Researcher: The target is a penicillin-binding transpeptidase domain-containing protein from Eubacteriales: PPLHIIEESYLQTFSHSLDFSLKISPLEQVTLLKKFNTNEFHLNSQNVFSVKNAIKIASTPNGNFYGKTGTGRVNGQDINGWFIGYVETSDNSYYFATNIQSDSNATGKKAFEITSDILKKLHIWN

The starting design is a 65-residue minibinder: ERERLSEFLQQLLLWDVDPDEPLEAAIEQVYIDLGIPPKTAKNIVKRARAIKKARKARREAEAAA

Structure prediction before any mutation:
């Protein structure tokens, strides 16, 4: 049974702590992603840009959508789906991490679909 | 903090069983920025690719069964 908590803020996180086999909580993942994307680690900016480019999902005149899915499988069943990422608009950046867990059909694709529906309802991404 | 970033990048390498060469190459360079020797960074990515290949093959075999 997936559970999602949506927090609205400049930096937004989906806190869903059924932490199956993950070493890093969804909240910490969003924090690390934001720090990385803003280069708070003081890395070579070209390398930071290359990662950002590699996870770009979509681009429109209103903004850019970035992220990566993941699916955990045990005993032939997809039981743990993740999607983390962010949306950049002209005004704001919104970071999120969605995790779903179930006995079956908990995929990264499903996590992506859930996140996309929420972003649409919040008018962050269409 | 840098150690937590390194773990996060390792997760990104392994999240999808399909090859993602642009992301893999980019993460290799980030490891080097973090101070990991270039040969070690290359081996981390090579190992992740091997793990993903094995996982993908297993999932395909399960789907066919």
């Amino acid at each position: 049974p997936p559970l999602h908590i949506i927090e609205e803020s400049y930096l937004q996180t989906f806190s869903h702590s059924l932490d199956f086999s993950l070493k890093i909580s969804p909240l910490e993942q969003v924090t690390l992603l934001k720090k990385f994307n803003t280069n708070e680690f003081h890395l070579n900016s070209q390398n930071v840009f290359s990662v950002k480019n590699a996870i770009k999902i979509a681009s429109t005149p209103n903004g850019n959508f970035y992220g990566k899915t993941g699916t955990g499988r045990v005993n032939g069943q997809d039981i743990n789906g993740w999607f983390i990422g962010y949306v950049e608009t002209s005004d704001n950046s919104y970071y999120f991490a969605t995790n779903i867990q179930s006995d079956s059909n908990a995929t990264g694709k499903k996590a992506f679909e859930i996140t996309s529906d929420i972003l649409k309802k919040l008018h962050i991404w269409n | 903090e840098r150690e937590r970033l390194s773990e996060f990048l390792q997760q990104l390498l392994l999240w999808d069983v399909d090859p993602d060469e642009p992301l893999e190459a980019a993460i290799e360079q980030v490891y080097i920025d973090l101070g990991i020797p270039p040969k070690t960074a290359k081996n981390i990515v090579k190992r992740a690719r091997a793990i993903k290949k094995a996982r993908k093959a297993r999932r395909e075999a399960e789907a066919a069964a």

Where do they meet?

Modeller: The binder's first two helices cover a hydrophobic patch including target Leu32, Phe36, Phe41 and Leu43. The connecting loop meets the target strand from Lys68 to Thr71, and helix 3 reaches target Arg73. All structures and binding outcomes here are predictions, without experimental support.

Researcher: The starting design is our first reference. Binder Phe8 in helix 1 contacts target Gln29, Leu32, Leu33 and Ile84, while loop residue Asp20 pairs with target Lys68. Is F8Y with D20R better, worse or equivalent?

Modeller: A far worse predicted binder. Tyr8 keeps only Gln29 and Leu32, Arg20 hydrogen-bonds to target Ala54's backbone, and binder Leu23 loses Lys68. A hydroxyl among hydrophobic residues and the lost salt bridge could each contribute.

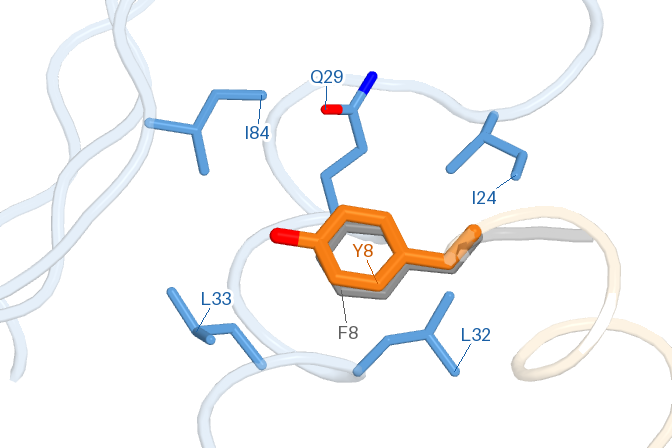
F8Y, with the old side chain gray, the new orange, and target residues including Gln29, Leu32, Leu33 and Ile84 blue. Throughout, dashed lines are the polar contacts of just the one model drawn; the text follows the consensus of the predictions, so the two can differ.

Researcher: Arg2 in helix 1 hydrogen-bonds to target Phe41's backbone. Does R2K cost any binding?

Modeller: Predicted binding holds, and the reference stays. Lys2 only grazes Phe41, so that hydrogen bond seems dispensable.

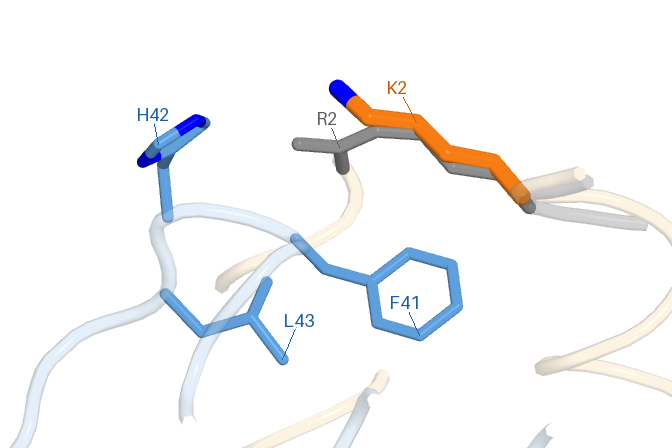
R2K beside target Phe41, His42 and Leu43.

Researcher: Leu5 in helix 1 rests against target Phe36 and Phe41. Arg59 in helix 3 bonds to target Thr71's backbone and lies against Arg73. Verdict on L5A with R59K?

Modeller: Strongly detrimental in the prediction. The binder shifts, Ala5 loses Phe36, and Lys59 loses Thr71 while remaining beside the positive Arg73. Reduced hydrophobic packing is a plausible cause, though neither replacement is isolated.

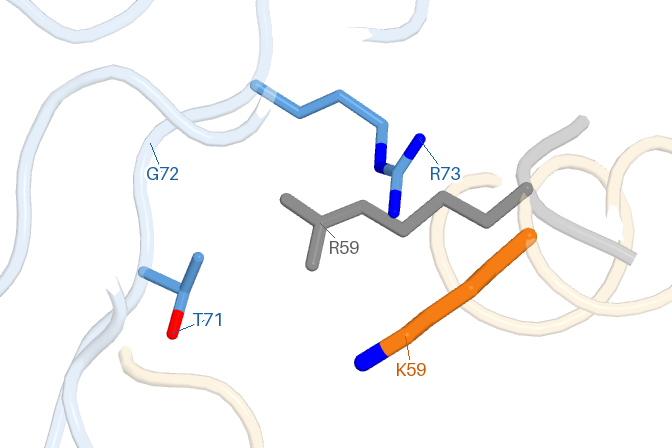
R59K beside target Thr71, Gly72 and Arg73.

Researcher: The binder's loop residue Trp15 touches target Lys68, Thr69, Gly70, Trp82 and Ile84, and shares a backbone hydrogen bond with Thr71. Is W15A better, worse or equivalent?

Modeller: A better predicted binder, and the new reference. Ala15 retains just Lys68 and Trp82, while binder Gln11 gains Trp82. The contacts hardly explain the improvement; perhaps tryptophan crowds this strand.

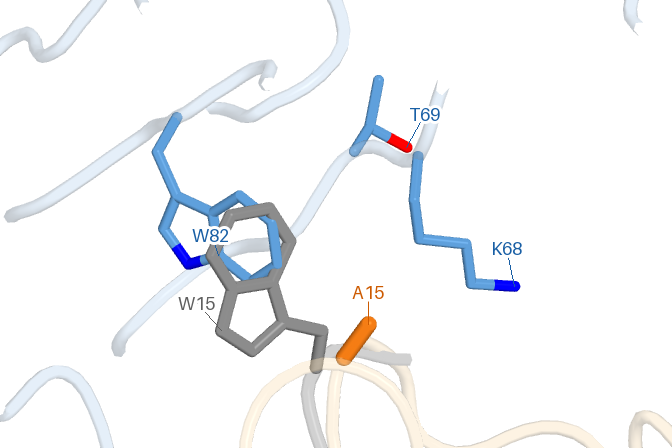
W15A, with the old binder overlaid on the new pose, beside target Lys68, Thr69 and Trp82.

Researcher: Glu3 in helix 1 has no stable target contact. Arg55 in helix 3 bonds to target Leu18's backbone and forms a salt bridge with Asp19. Does E3L with R55T cost anything?

Modeller: Yes, predicted binding weakens, so both are dropped. Leu3 finds no partner, and Thr55 simply rests on Leu18. Binder Glu62 also loses target Arg73, and binder Arg59 loses target Thr71, suggesting a loosened helix 3.

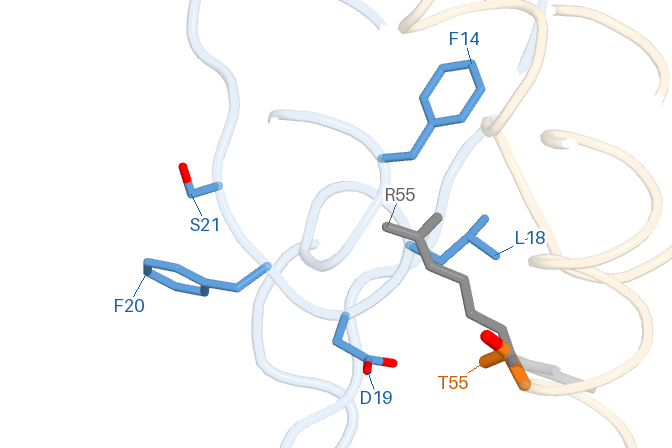
R55T near target Phe14, Leu18 and Asp19.

Researcher: In helix 1, Leu5 touches target Phe36 and Phe41, while Leu14 has no consistent partner. Verdict on L5F with L14N?

Modeller: Detrimental, as modelled. Phe5 adds target Leu43, but binder Val30 loses Phe36, and Asn14 stays unengaged. The ring may disturb neighbouring packing, or asparagine may weaken the helix.

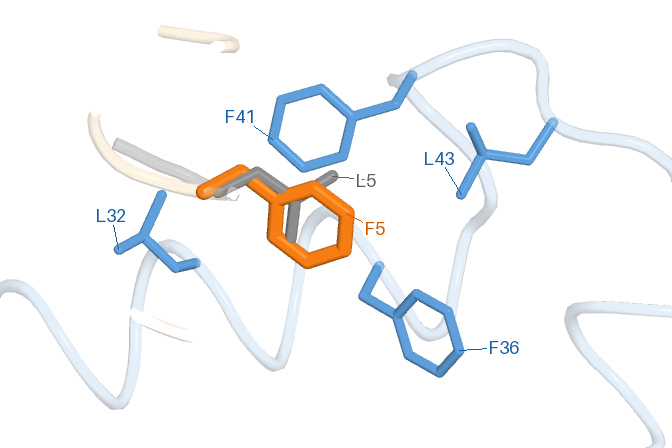
L5F among target Leu32, Phe36, Phe41 and Leu43.

Researcher: Leu34 in helix 2 contacts target Leu43; Arg47 in helix 3 has no lasting contact. How does L34K with R47W compare?

Modeller: It is predicted to bind far worse. No reliable placement emerges, so the new contacts are unknown. A charge against Leu43 may be costly, but the tryptophan could also be responsible.

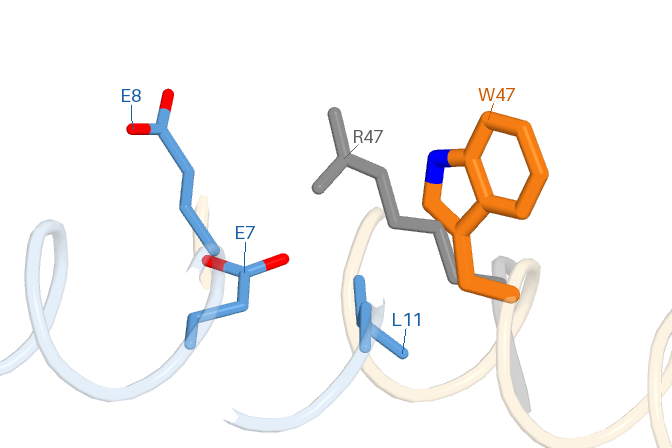
R47W, overlaid on the earlier design's pose, near target Glu7, Glu8 and Leu11.

Researcher: Binder Arg2 bonds to target Phe41's backbone, and Glu62 in helix 3 pairs with target Arg73. Is there a cost to R2E with E62K?

Modeller: Yes, computed binding falls. Glu2 only brushes Phe41, Lys62 skims target Asn75 and Gly76, and binder Arg59 loses target Thr71. Since R2K tolerates losing the Phe41 bond, the broken salt bridge or the negative charge at position 2 seems likelier to matter.

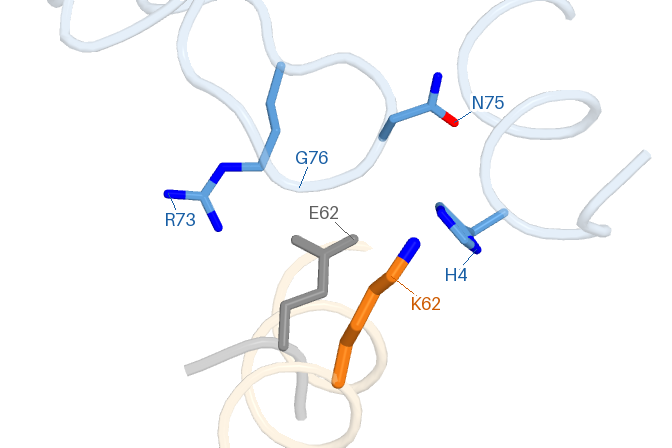
E62K near target Arg73, Asn75 and Gly76.

Researcher: Ile44 in helix 3 makes no sustained target contact. Verdict on I44L?

Modeller: Neutral in the prediction, so Ile44 stays. Leu44 is equally unengaged, which probably explains the tolerance, although binder Arg55 loses its salt bridge to target Asp19.

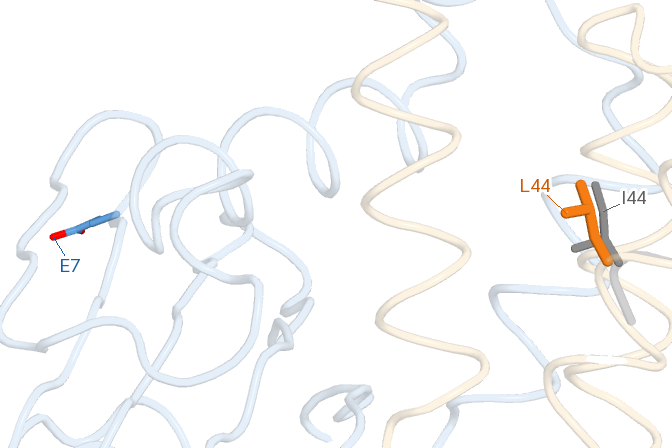
I44L with target Glu7.

Researcher: At the binder's tip, Glu1 pairs with target Lys35; its loop residue Asp16 has no regular partner. Is E1M with D16E better, worse or equivalent?

Modeller: Better by prediction, and both enter the reference. Met1 lies against target Leu32 and Phe41. Glu16 hydrogen-bonds to target Thr69 and Thr71 and touches Gly70. Binder Ala15 gains a backbone bond to Thr71 as Arg59 loses its own bond there. Added hydrophobic coverage and glutamate's longer reach may both help; this trial cannot separate them.

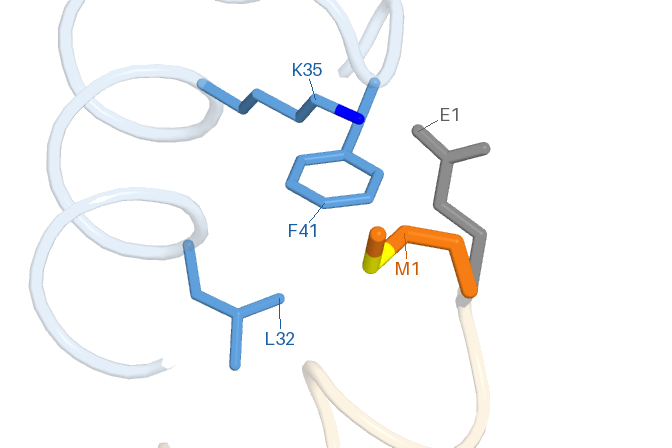
E1M beside target Leu32, Lys35 and Phe41.

Researcher: Asp33 in helix 2 touches target Leu43 and Asn44, hydrogen-bonding to Asn44's backbone and to Asn47. Does D33S cost binding?

Modeller: Yes, modelled binding drops, so Asp33 stays. Ser33 keeps only the Asn44 bond, and is probably too short to span both asparagines.

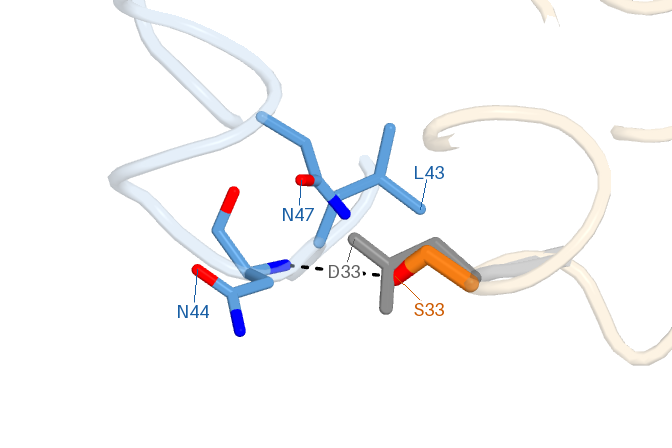
D33S beside target Leu43, Asn44 and Asn47.

Researcher: Leu23 in helix 2 sits against target Ala54, Ile55 and Lys68. Verdict on L23I?

Modeller: Detrimental to predicted binding. Ile23 keeps Ala54 and Ile55 but loses Lys68. Branching nearer the backbone apparently fits less well, despite the same size.

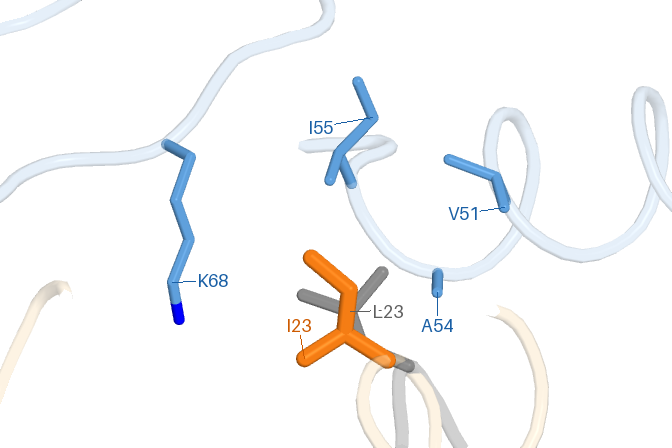
L23I among target Val51, Ala54, Ile55 and Lys68.

Researcher: Val30 in helix 2 contacts target Phe36 and Asn47. How does V30S compare?

Modeller: A far worse binder, computationally. Ser30 makes only glancing contact with those residues and target Val51. A small polar group likely leaves this hydrophobic spot poorly filled.

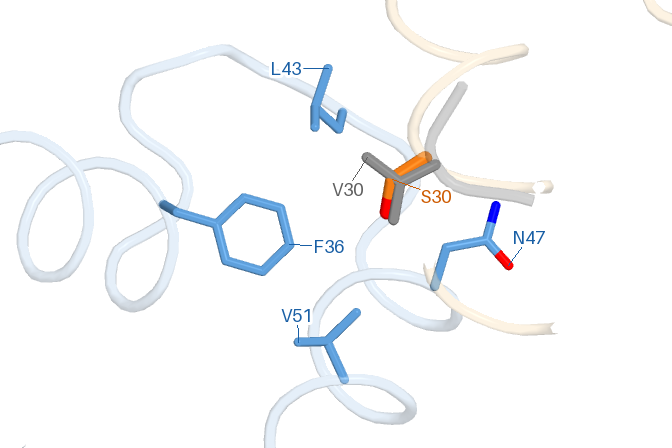
V30S among target Phe36, Leu43, Asn47 and Val51.

Researcher: Glu7 in helix 1 grazes target Ile24. Binder Ala15 touches target Lys68 and Trp82 and bonds to Thr71. Does E7Q with A15Q cost anything?

Modeller: Yes, expected binding declines. Gln7 remains peripheral. Gln15 adds hydrogen bonds to the backbone of target Lys68 and Thr69, but binder Gln11 loses Trp82. As with tryptophan, bulk at position 15 may interfere, though E7Q could contribute.

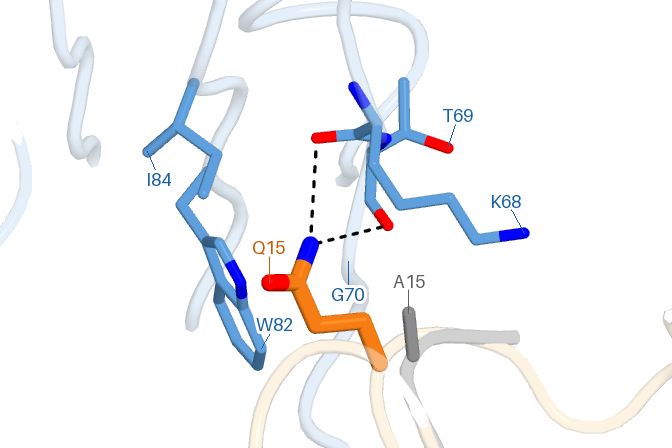
A15Q beside target Lys68, Thr69, Gly70 and Trp82.

Researcher: Binder Leu14 lacks a steady partner, and Leu34 meets target Leu43. Verdict on L14I with L34F?

Modeller: Predicted to be detrimental. Ile14 stays unengaged and Phe34 still meets Leu43, so the contacts leave this unexplained.

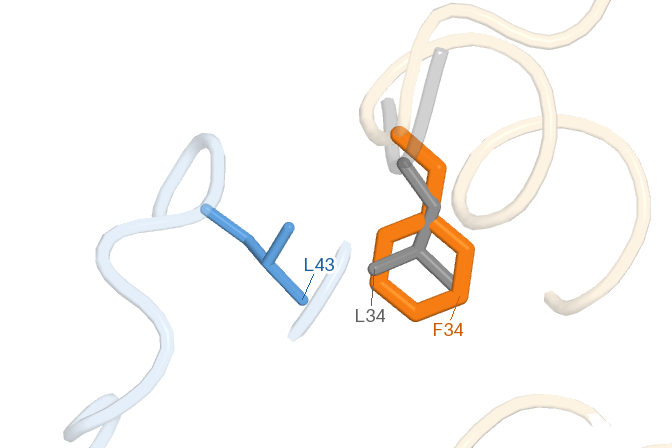
L34F beside target Leu43.

Researcher: Binder Gln29 in helix 2 brushes target Asn47, and binder Arg55 pairs with target Asp19. Is Q29S with R55K better, worse or equivalent?

Modeller: Equivalent in the prediction, leaving the reference unchanged. Ser29 still brushes Asn47, while Lys55 keeps the salt bridge and hydrogen-bonds to target Ser15. Either positive side chain seems to serve.

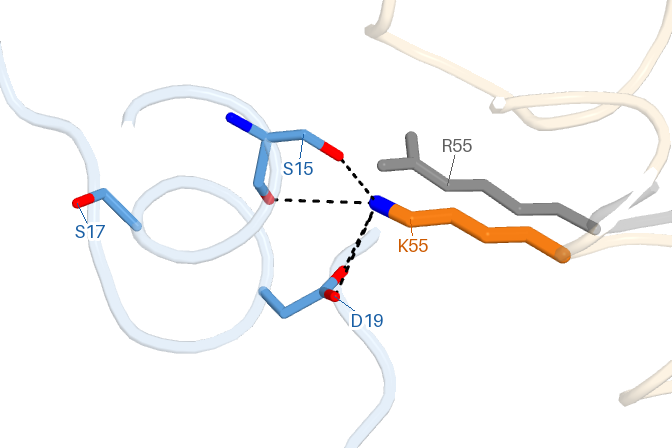
R55K beside target Ser15, Ser17 and Asp19.

Researcher: Which design is best overall?

Modeller: The one carrying E1M, W15A and D16E, predicted to bind far better than the start, with a confidently modelled interface: MRERLSEFLQQLLLAEVDPDEPLEAAIEQVYIDLGIPPKTAKNIVKRARAIKKARKARREAEAAA

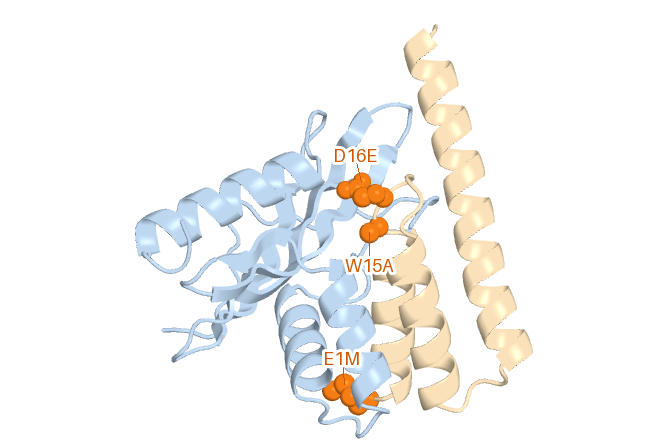
The final complex, with the target pale blue, the binder pale orange, and the side chains from E1M, W15A and D16E as orange spheres.

Researcher: What does this target want from a binder?

Modeller: The predictions favor closely fitted hydrophobic side chains: binder Leu5, Phe8, Val30 and Leu34 over the patch around target Phe36, and binder Leu23 against target Ala54, Ile55 and Lys68. Single replacements support Val30 and Leu23, along with binder Asp33 for bonding to target Asn44 and Asn47. The evidence for Leu5, Phe8 and Leu34 comes from paired changes.

Along the target strand, they favor a small residue at binder position 15, plus Glu16, whose benefit appears together with Met1. Acidic residues at binder positions 20 and 62 complement target Lys68 and Arg73, and a positive residue at 55 suits target Asp19. They disfavor polar groups in the hydrophobic patch, resizing its well-fitted side chains, and reversing those acidic charges. Extra contacts alone do not guarantee better predicted binding.